Student: The starting design is a nanobody against a STAS/SEC14 domain-containing protein from Oceanospirillaceae. How does it sit?

Target: MAYSVVKDGEGIISVTYKDKVDLAERYSAVSDACKHIDDIAAVRLLIDVREVVVNMTLNEQKTFGNFLANKYELSEAKVAVLHKSDNNPNQAIDTYAYMQGYHLVEFTDPGEARLWLKGAIA

Starting nanobody: QVQLVESGGGLVQAGGSLRLSCAASGFTGSVWRMEWYRQAPGKEREGLRYIYSDGHGTRYADSVKGRFTISRDNAKNTVYLQMNSLKPEDTAVYYCNVIVVADDDTLSFYWGQGTQVTVSA

This is the structural model for those sequences.
């Protein structure tokens, strides 16, 4: 049950979830991503959920969404969520987070998501 | 029971316009997010654009950028998709999807039955 976290040469922190992912693994992924942050005002986060199977109750998804919205290190983050064109498995998490001011943007194209994160498109 | 009533589809010539509507009723709570999808024959379903109750939405899909506009009327719990400069490639079944947030913050997801849009050359 896996996630990976990498910061690339352009400074984008990419979190990739794959297969079954539970709440504890979600918390762990955020903790690992935050270790890459040098400047809270310049955080650019790519969340890849294209291959995830959510292993969380709706209440756990709510808890995680609220956690994201209240995470100090992510308070100024530019956040792209990358999902397959037919379904966003992260949709409940994304909804709860957005309701609390975590204004993520959803994408289906990885190139567009990265351009947006770099400020090359609006 | 929750109902999504989609309307405004039909046959139109290329270059024409259509306005789709989807009215949500029969729910308890508030309609937080409303979204349009489409599915052309032999293709995967494609999310077009969504809009939250605060009026903010995300980016349009590249294939419809600049041509389609989403809006909503919160008093009527209705979402609209204004489709301009229609192309034969826009021929598809268009689906409404809504997220309802109950008083206890429970999320419920509802899909409409779809409305056919056919764009002739």
């Amino acid at each position: 049950m896996a996630y990976s976290v990498v910061k690339d040469g352009e400074g984008i922190i990419s979190v990739t979830y794959k297969d079954k992912v539970d709440l504890a693994e979600r918390y762990s992924a955020v903790s690992d991503a935050c270790k890459h942050i040098d400047d809270i005002a310049a955080v650019r986060l790519l969340i890849d959920v294209r291959e995830v199977v959510v292993n969380m109750t709706l209440n756990e998804q709510k808890t995680f969404g609220n956690f994201l919205a209240n995470k100090y290190e992510l308070s100024e983050a530019k956040v792209a969520v990358l999902h397959k064109s037919d379904n966003n498995p992260n949709q409940a998490i994304d909804t709860y987070a957005y309701m609390q001011g975590y204004h993520l943007v959803e994408f289906t194209d990885p190139g567009e998501a990265r351009l947006w994160l770099k400020g090359a498109i609006a | 029971q929750v109902q999504l009533v989609e309307s405004g589809g039909g046959l139109v010539q290329a270059g024409g316009s259509l306005r789709l509507s989807c009215a949500a009723s029969g729910f308890t709570g508030s309609v937080w997010r409303m979204e349009w999808y489409r599915q052309a024959p032999g293709k995967e379903r494609e999310g077009l654009r969504y809009i939250y109750s605060d009026g903010h939405g995300t980016r349009y899909a590249d294939s419809v950028k600049g041509r389609f506009t989403i809006s909503r009327d919160n008093a009527k719990n209705t979402v609209y998709l204004q489709m301009n400069s229609l192309k034969p490639e826009d021929t598809a079944v268009y689906y409404c999807n809504v997220i309802v947030v109950a008083d206890d913050d429970t999320l419920s997801f509802y899909w409409g039955q779809g409305t056919q849009v056919t764009v002739s050359a």

Tutor: Every structure and binding effect here is computed rather than measured. Numbering runs sequentially along each chain, not by an antibody scheme. The binder's Trp32, Tyr52, Ile99, Val101, Leu107 and Phe109 cover a helical target surface from Gln91 to Met99. Binder Arg33, Arg59 and Asp105 form salt bridges with target Glu106, Glu112 and Lys62, respectively. This design is our first baseline.

Student: In the binder's CDR3, does changing aspartate 105 to methionine and threonine 106 to tyrosine leave binding intact?

Tutor: Yes, predicted binding is essentially untouched. Met105 gives up the salt bridge but still lies against target Lys62, and adds Met99. Tyr106 rests on target Leu58, which threonine only grazed. Losses and gains may cancel, and neither mutation is kept.

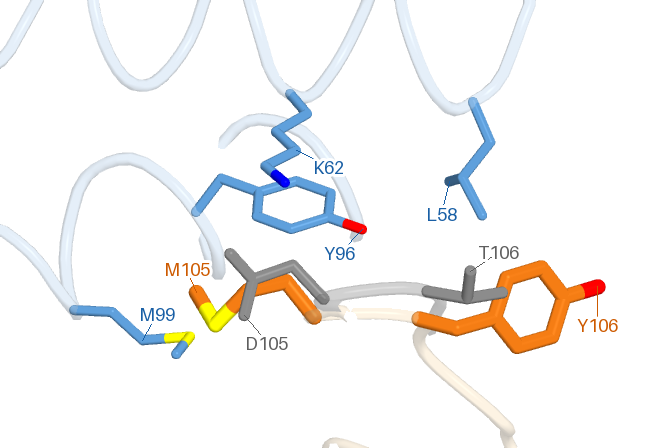
Aspartate 105 to methionine and threonine 106 to tyrosine, with old side chains gray, new ones orange, and target Leu58, Lys62, Tyr96 and Met99 blue. Dashes in these pictures mark polar contacts in a single prediction; the description keeps to bonds found in a majority of the models.

Student: Is leucine 107 to lysine, also in CDR3, likely to make the binder stickier?

Tutor: No, likely far less sticky. Leucine nestles against target Ala92, Thr95 and Tyr96, whereas the lysine variant has no reliable docking position. That largely nonpolar patch probably cannot accommodate a charge.

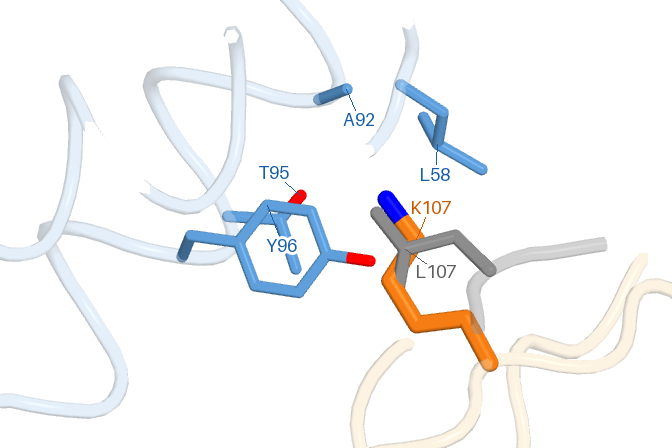
Leucine 107 to lysine, with target Ala92, Thr95 and Tyr96.

Student: Does tyrosine 50 to arginine, in CDR2, render the binder less effective?

Tutor: Yes, less effective in the prediction. Arginine keeps tyrosine's contact with target Glu106 and adds a salt bridge, while binder His56 gains a hydrogen bond to target Tyr98. Those gains don't explain the decline, though Glu106 already has binder Arg33 as a partner, so another positive charge may crowd it.

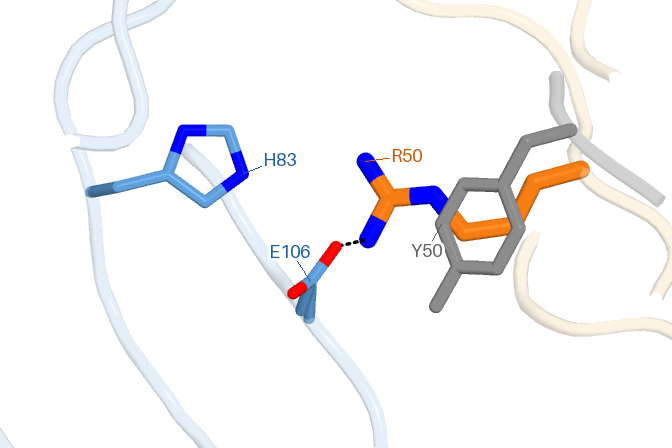
Tyrosine 50 to arginine, with target His83 and Glu106.

Student: Which direction does binding move with threonine 106 to tryptophan?

Tutor: It is predicted to stay about flat, so threonine remains. Like tyrosine earlier, the large ring settles on target Leu58, a contact that seems to be worth little.

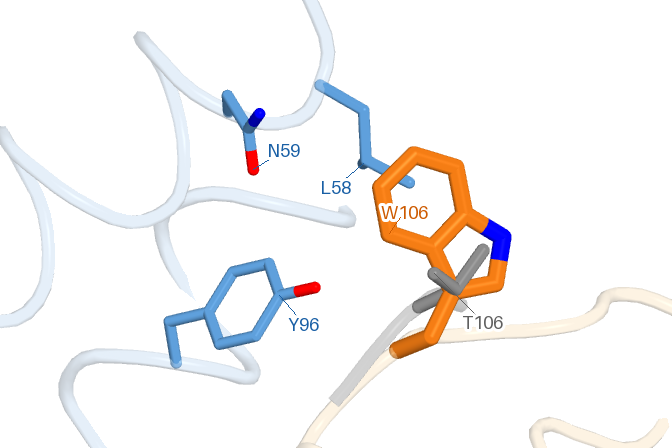
Threonine 106 to tryptophan, with target Leu58, Asn59 and Tyr96.

Student: Would glycine 47 to aspartate in the framework, with aspartate 54 to methionine in CDR2, be a gain or a loss?

Tutor: A large predicted loss. In the baseline, Gly47 shares a backbone hydrogen bond with target Ser85, and Asp54 brushes target Tyr98. The variant cannot be placed with confidence, and this trial cannot separate the two mutations.

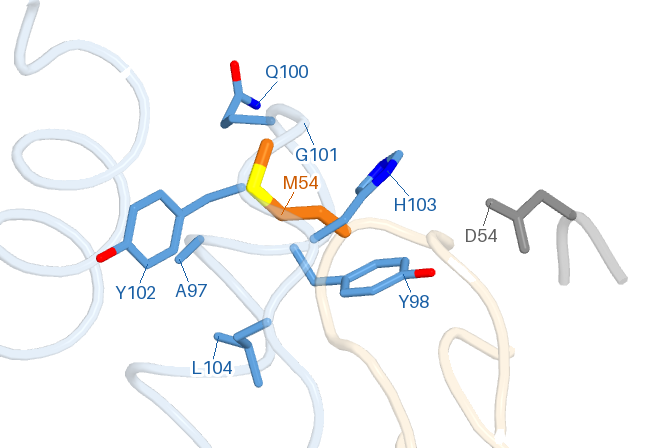
Aspartate 54 to methionine, with the variant laid onto the earlier design's pose near target Tyr98 and His103.

Student: Does glutamate 46 to tyrosine, in the framework, leave binding intact?

Tutor: Yes, with little predicted change. Tyrosine leans on target Ser85, which glutamate hardly reaches, but a small polar loop residue presumably offers a ring little to bury. The baseline stands.

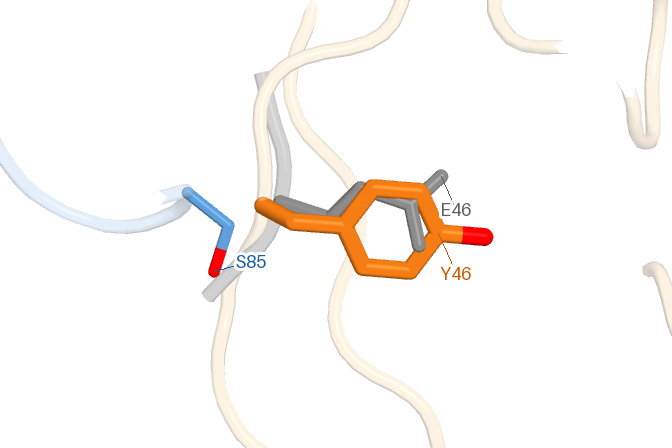
Glutamate 46 to tyrosine, with target Ser85.

Student: Is aspartate 105 to leucine likely to make the binder stickier?

Tutor: Yes, likely stickier, and this becomes the baseline. Leucine loses the salt bridge but keeps the packing on target Lys62 and the backbone hydrogen bond to Tyr96. Binder Glu35 also gains a hydrogen bond to target Gln91. Leucine may suit the hydrocarbon stem of lysine. Methionine brought no gain here, but it is more flexible and came with a second mutation.

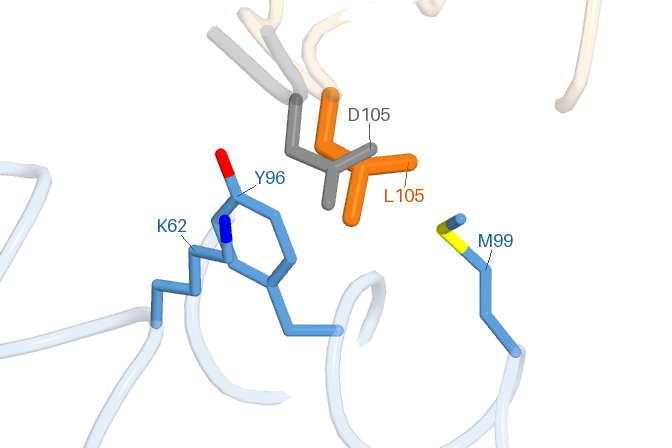
Aspartate 105 to leucine, with target Lys62, Tyr96 and Met99.

Student: Does aspartate 54 to serine render the binder less effective?

Tutor: Yes, it is predicted to be much less effective. In the current baseline, Asp54 lies against target Tyr98 and hydrogen-bonds to it. With serine, no dependable pose emerges. Aspartate's reach or charge may be needed.

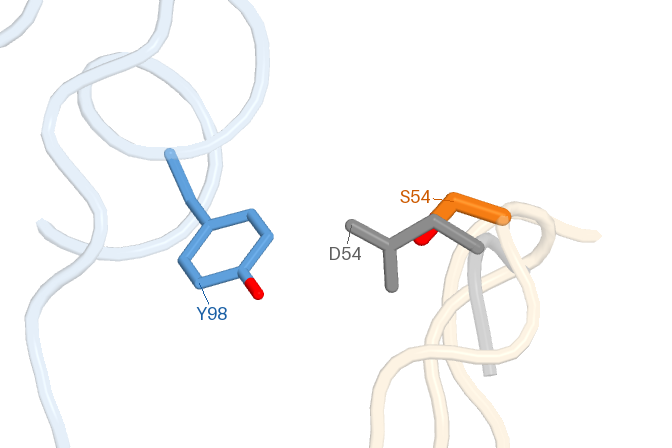
Aspartate 54 to serine, with target Tyr98.

Student: Which way does binding move with tyrosine 52 to histidine, in CDR2?

Tutor: Hardly anywhere in the model, so tyrosine stays. Histidine still meets target Tyr98, suggesting that a smaller ring suffices. Binder Glu35 and Asp54 lose their hydrogen bonds to target Gln91 and Tyr98, so neither bond appears essential by itself.

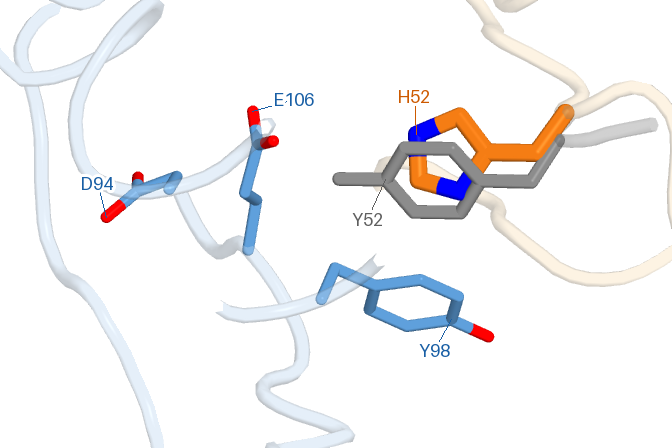
Tyrosine 52 to histidine, with target Asp94, Tyr98 and Glu106.

Student: Would aspartate 54 to methionine, on its own, be a gain or a loss?

Tutor: A large computed loss. Aspartate's fit against target Tyr98 gives way to an uncertain pose, so this mutation could account for the earlier paired result without any change at binder Gly47. Since serine also fares badly, aspartate may help shape the loop as well as touch the target.

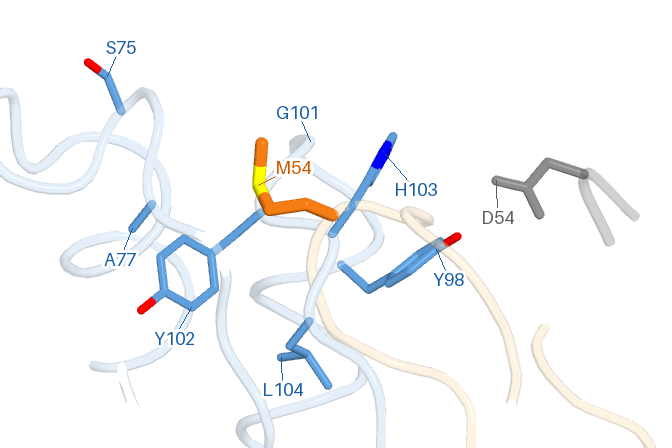
Aspartate 54 to methionine, with the variant laid onto the earlier design's pose near target Tyr98, Tyr102 and His103.

Student: Does aspartate 54 to glutamate, with leucine 107 to arginine, leave binding intact?

Tutor: No, it severely impairs predicted binding. The binder shifts, and Arg107 abandons leucine's patch, instead touching target Gln91, hydrogen-bonding to Thr95 and forming a salt bridge with Glu106. Binder Glu54 contacts target Tyr98 and His103, while Gly47 loses its bond to target Ser85. Either mutation could be responsible, although the result echoes lysine at 107.

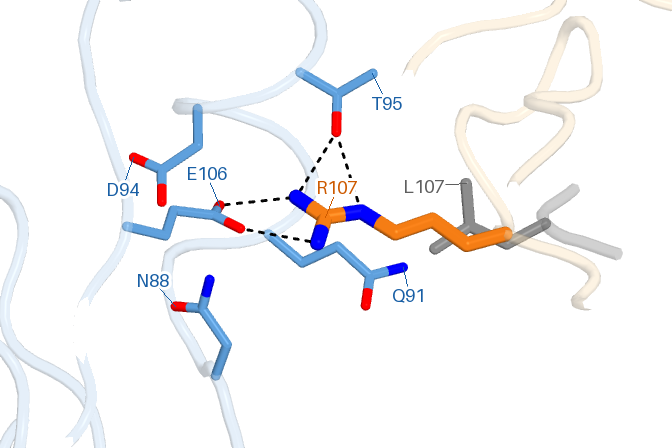
Leucine 107 to arginine, with the old binder laid onto the new pose beside target Gln91, Thr95 and Glu106.

Student: Are serine 30 to valine in CDR1 and phenylalanine 109 to valine in CDR3 likely to make the binder stickier?

Tutor: Yes, likely stickier, and both enter the baseline. Neither residue at 30 holds a steady target contact, and Val109 only skims target Gln91, where phenylalanine packed. The contacts don't explain the gain, and neither mutation can be credited alone.

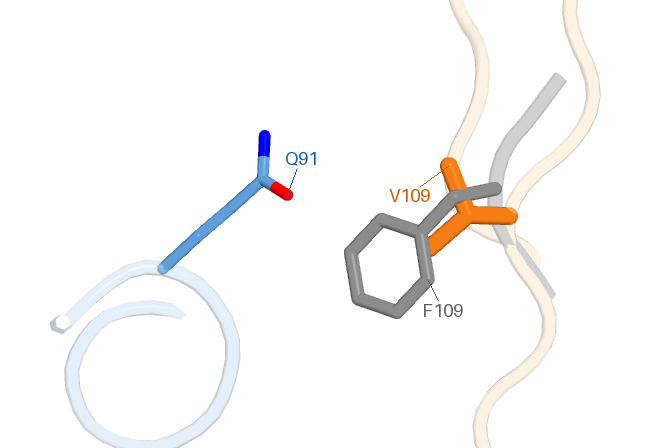
Phenylalanine 109 to valine, with target Gln91.

Student: Does aspartate 103 to glutamate, in CDR3, render the binder less effective?

Tutor: No, it is modelled as about equally effective and is not kept. The charge is unchanged, and neither side chain persistently touches the target.

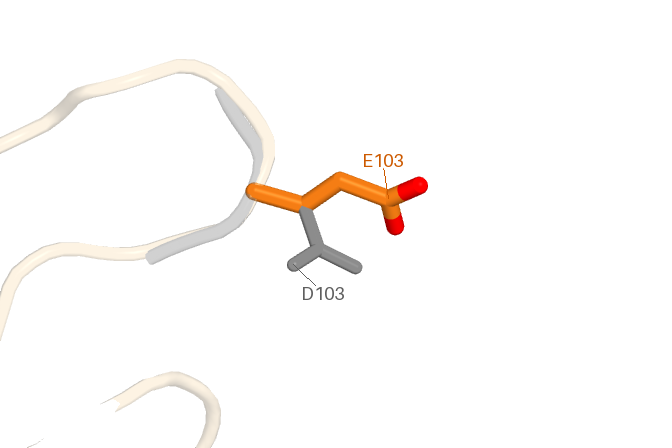
Aspartate 103 to glutamate, with no target residue close enough to draw.

Student: Which direction does binding move with serine 53 to arginine, in CDR2?

Tutor: Upward in the prediction, making this the baseline. Neither residue has a lasting target contact, so any explanation, such as altered loop shape or long-range attraction, is speculative.

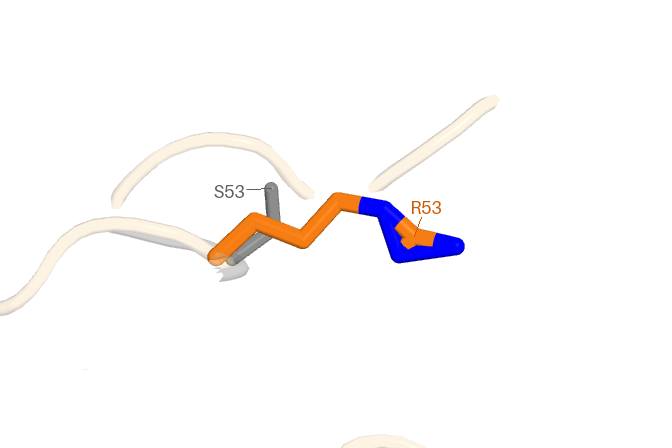
Serine 53 to arginine, with no target residue close enough to draw.

Student: Would tyrosine 52 to asparagine, with valine 109 back to phenylalanine, be a gain or a loss?

Tutor: A large predicted loss. Tyr52 now lies against target Thr95 and Tyr98, whereas asparagine merely grazes Tyr98. Phe109 regains target Gln91, but binder Arg33 loses contact with it. Since histidine was tolerated at 52, the missing ring is a plausible cause, though the mutations are not separated.

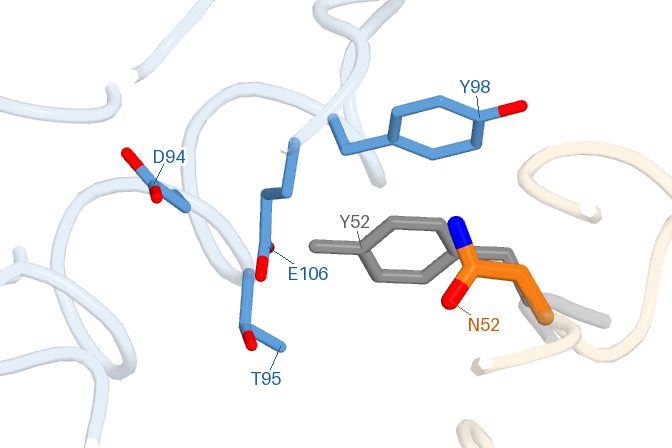
Tyrosine 52 to asparagine, with target Thr95 and Tyr98.

Student: Which design comes out best?

Tutor: The one combining serine 30 to valine, serine 53 to arginine, aspartate 105 to leucine and phenylalanine 109 to valine. It is predicted to bind far better than the start, with a confidently modelled interface.

Final nanobody: QVQLVESGGGLVQAGGSLRLSCAASGFTGVVWRMEWYRQAPGKEREGLRYIYRDGHGTRYADSVKGRFTISRDNAKNTVYLQMNSLKPEDTAVYYCNVIVVADDLTLSVYWGQGTQVTVSA

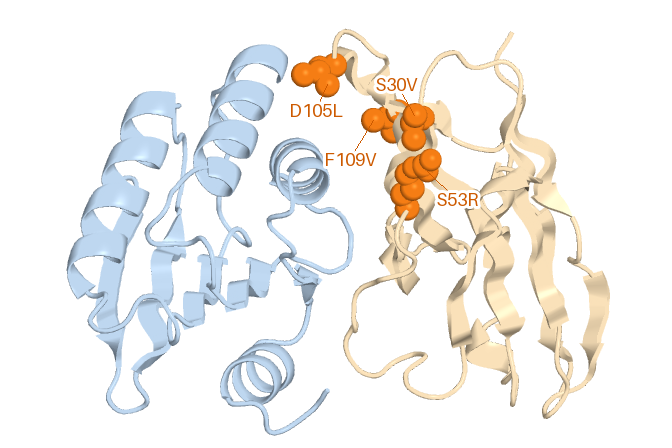
The final complex, with the target pale blue, the binder pale orange and side chains differing from the start as orange spheres.

Student: What does this target want from a binder?

Tutor: The predictions favor nonpolar cover for its helical face: binder Leu107 on target Ala92, Thr95 and Tyr96, Leu105 on target Lys62, and Trp32 and Val101 on target Met99. Beside target Tyr98, they favor aspartate at binder position 54 and probably a ring at 52. Target Glu106 is well served by binder Arg33 and Tyr50. Val30, Arg53 and Val109 belong to the favored design for reasons the contacts leave open.

The predictions argue against a positive charge at binder position 107, arginine at 50, and serine or methionine at 54. Larger rings at 46 or 106 add contact without evident benefit, and a new salt bridge is no guarantee of a better design.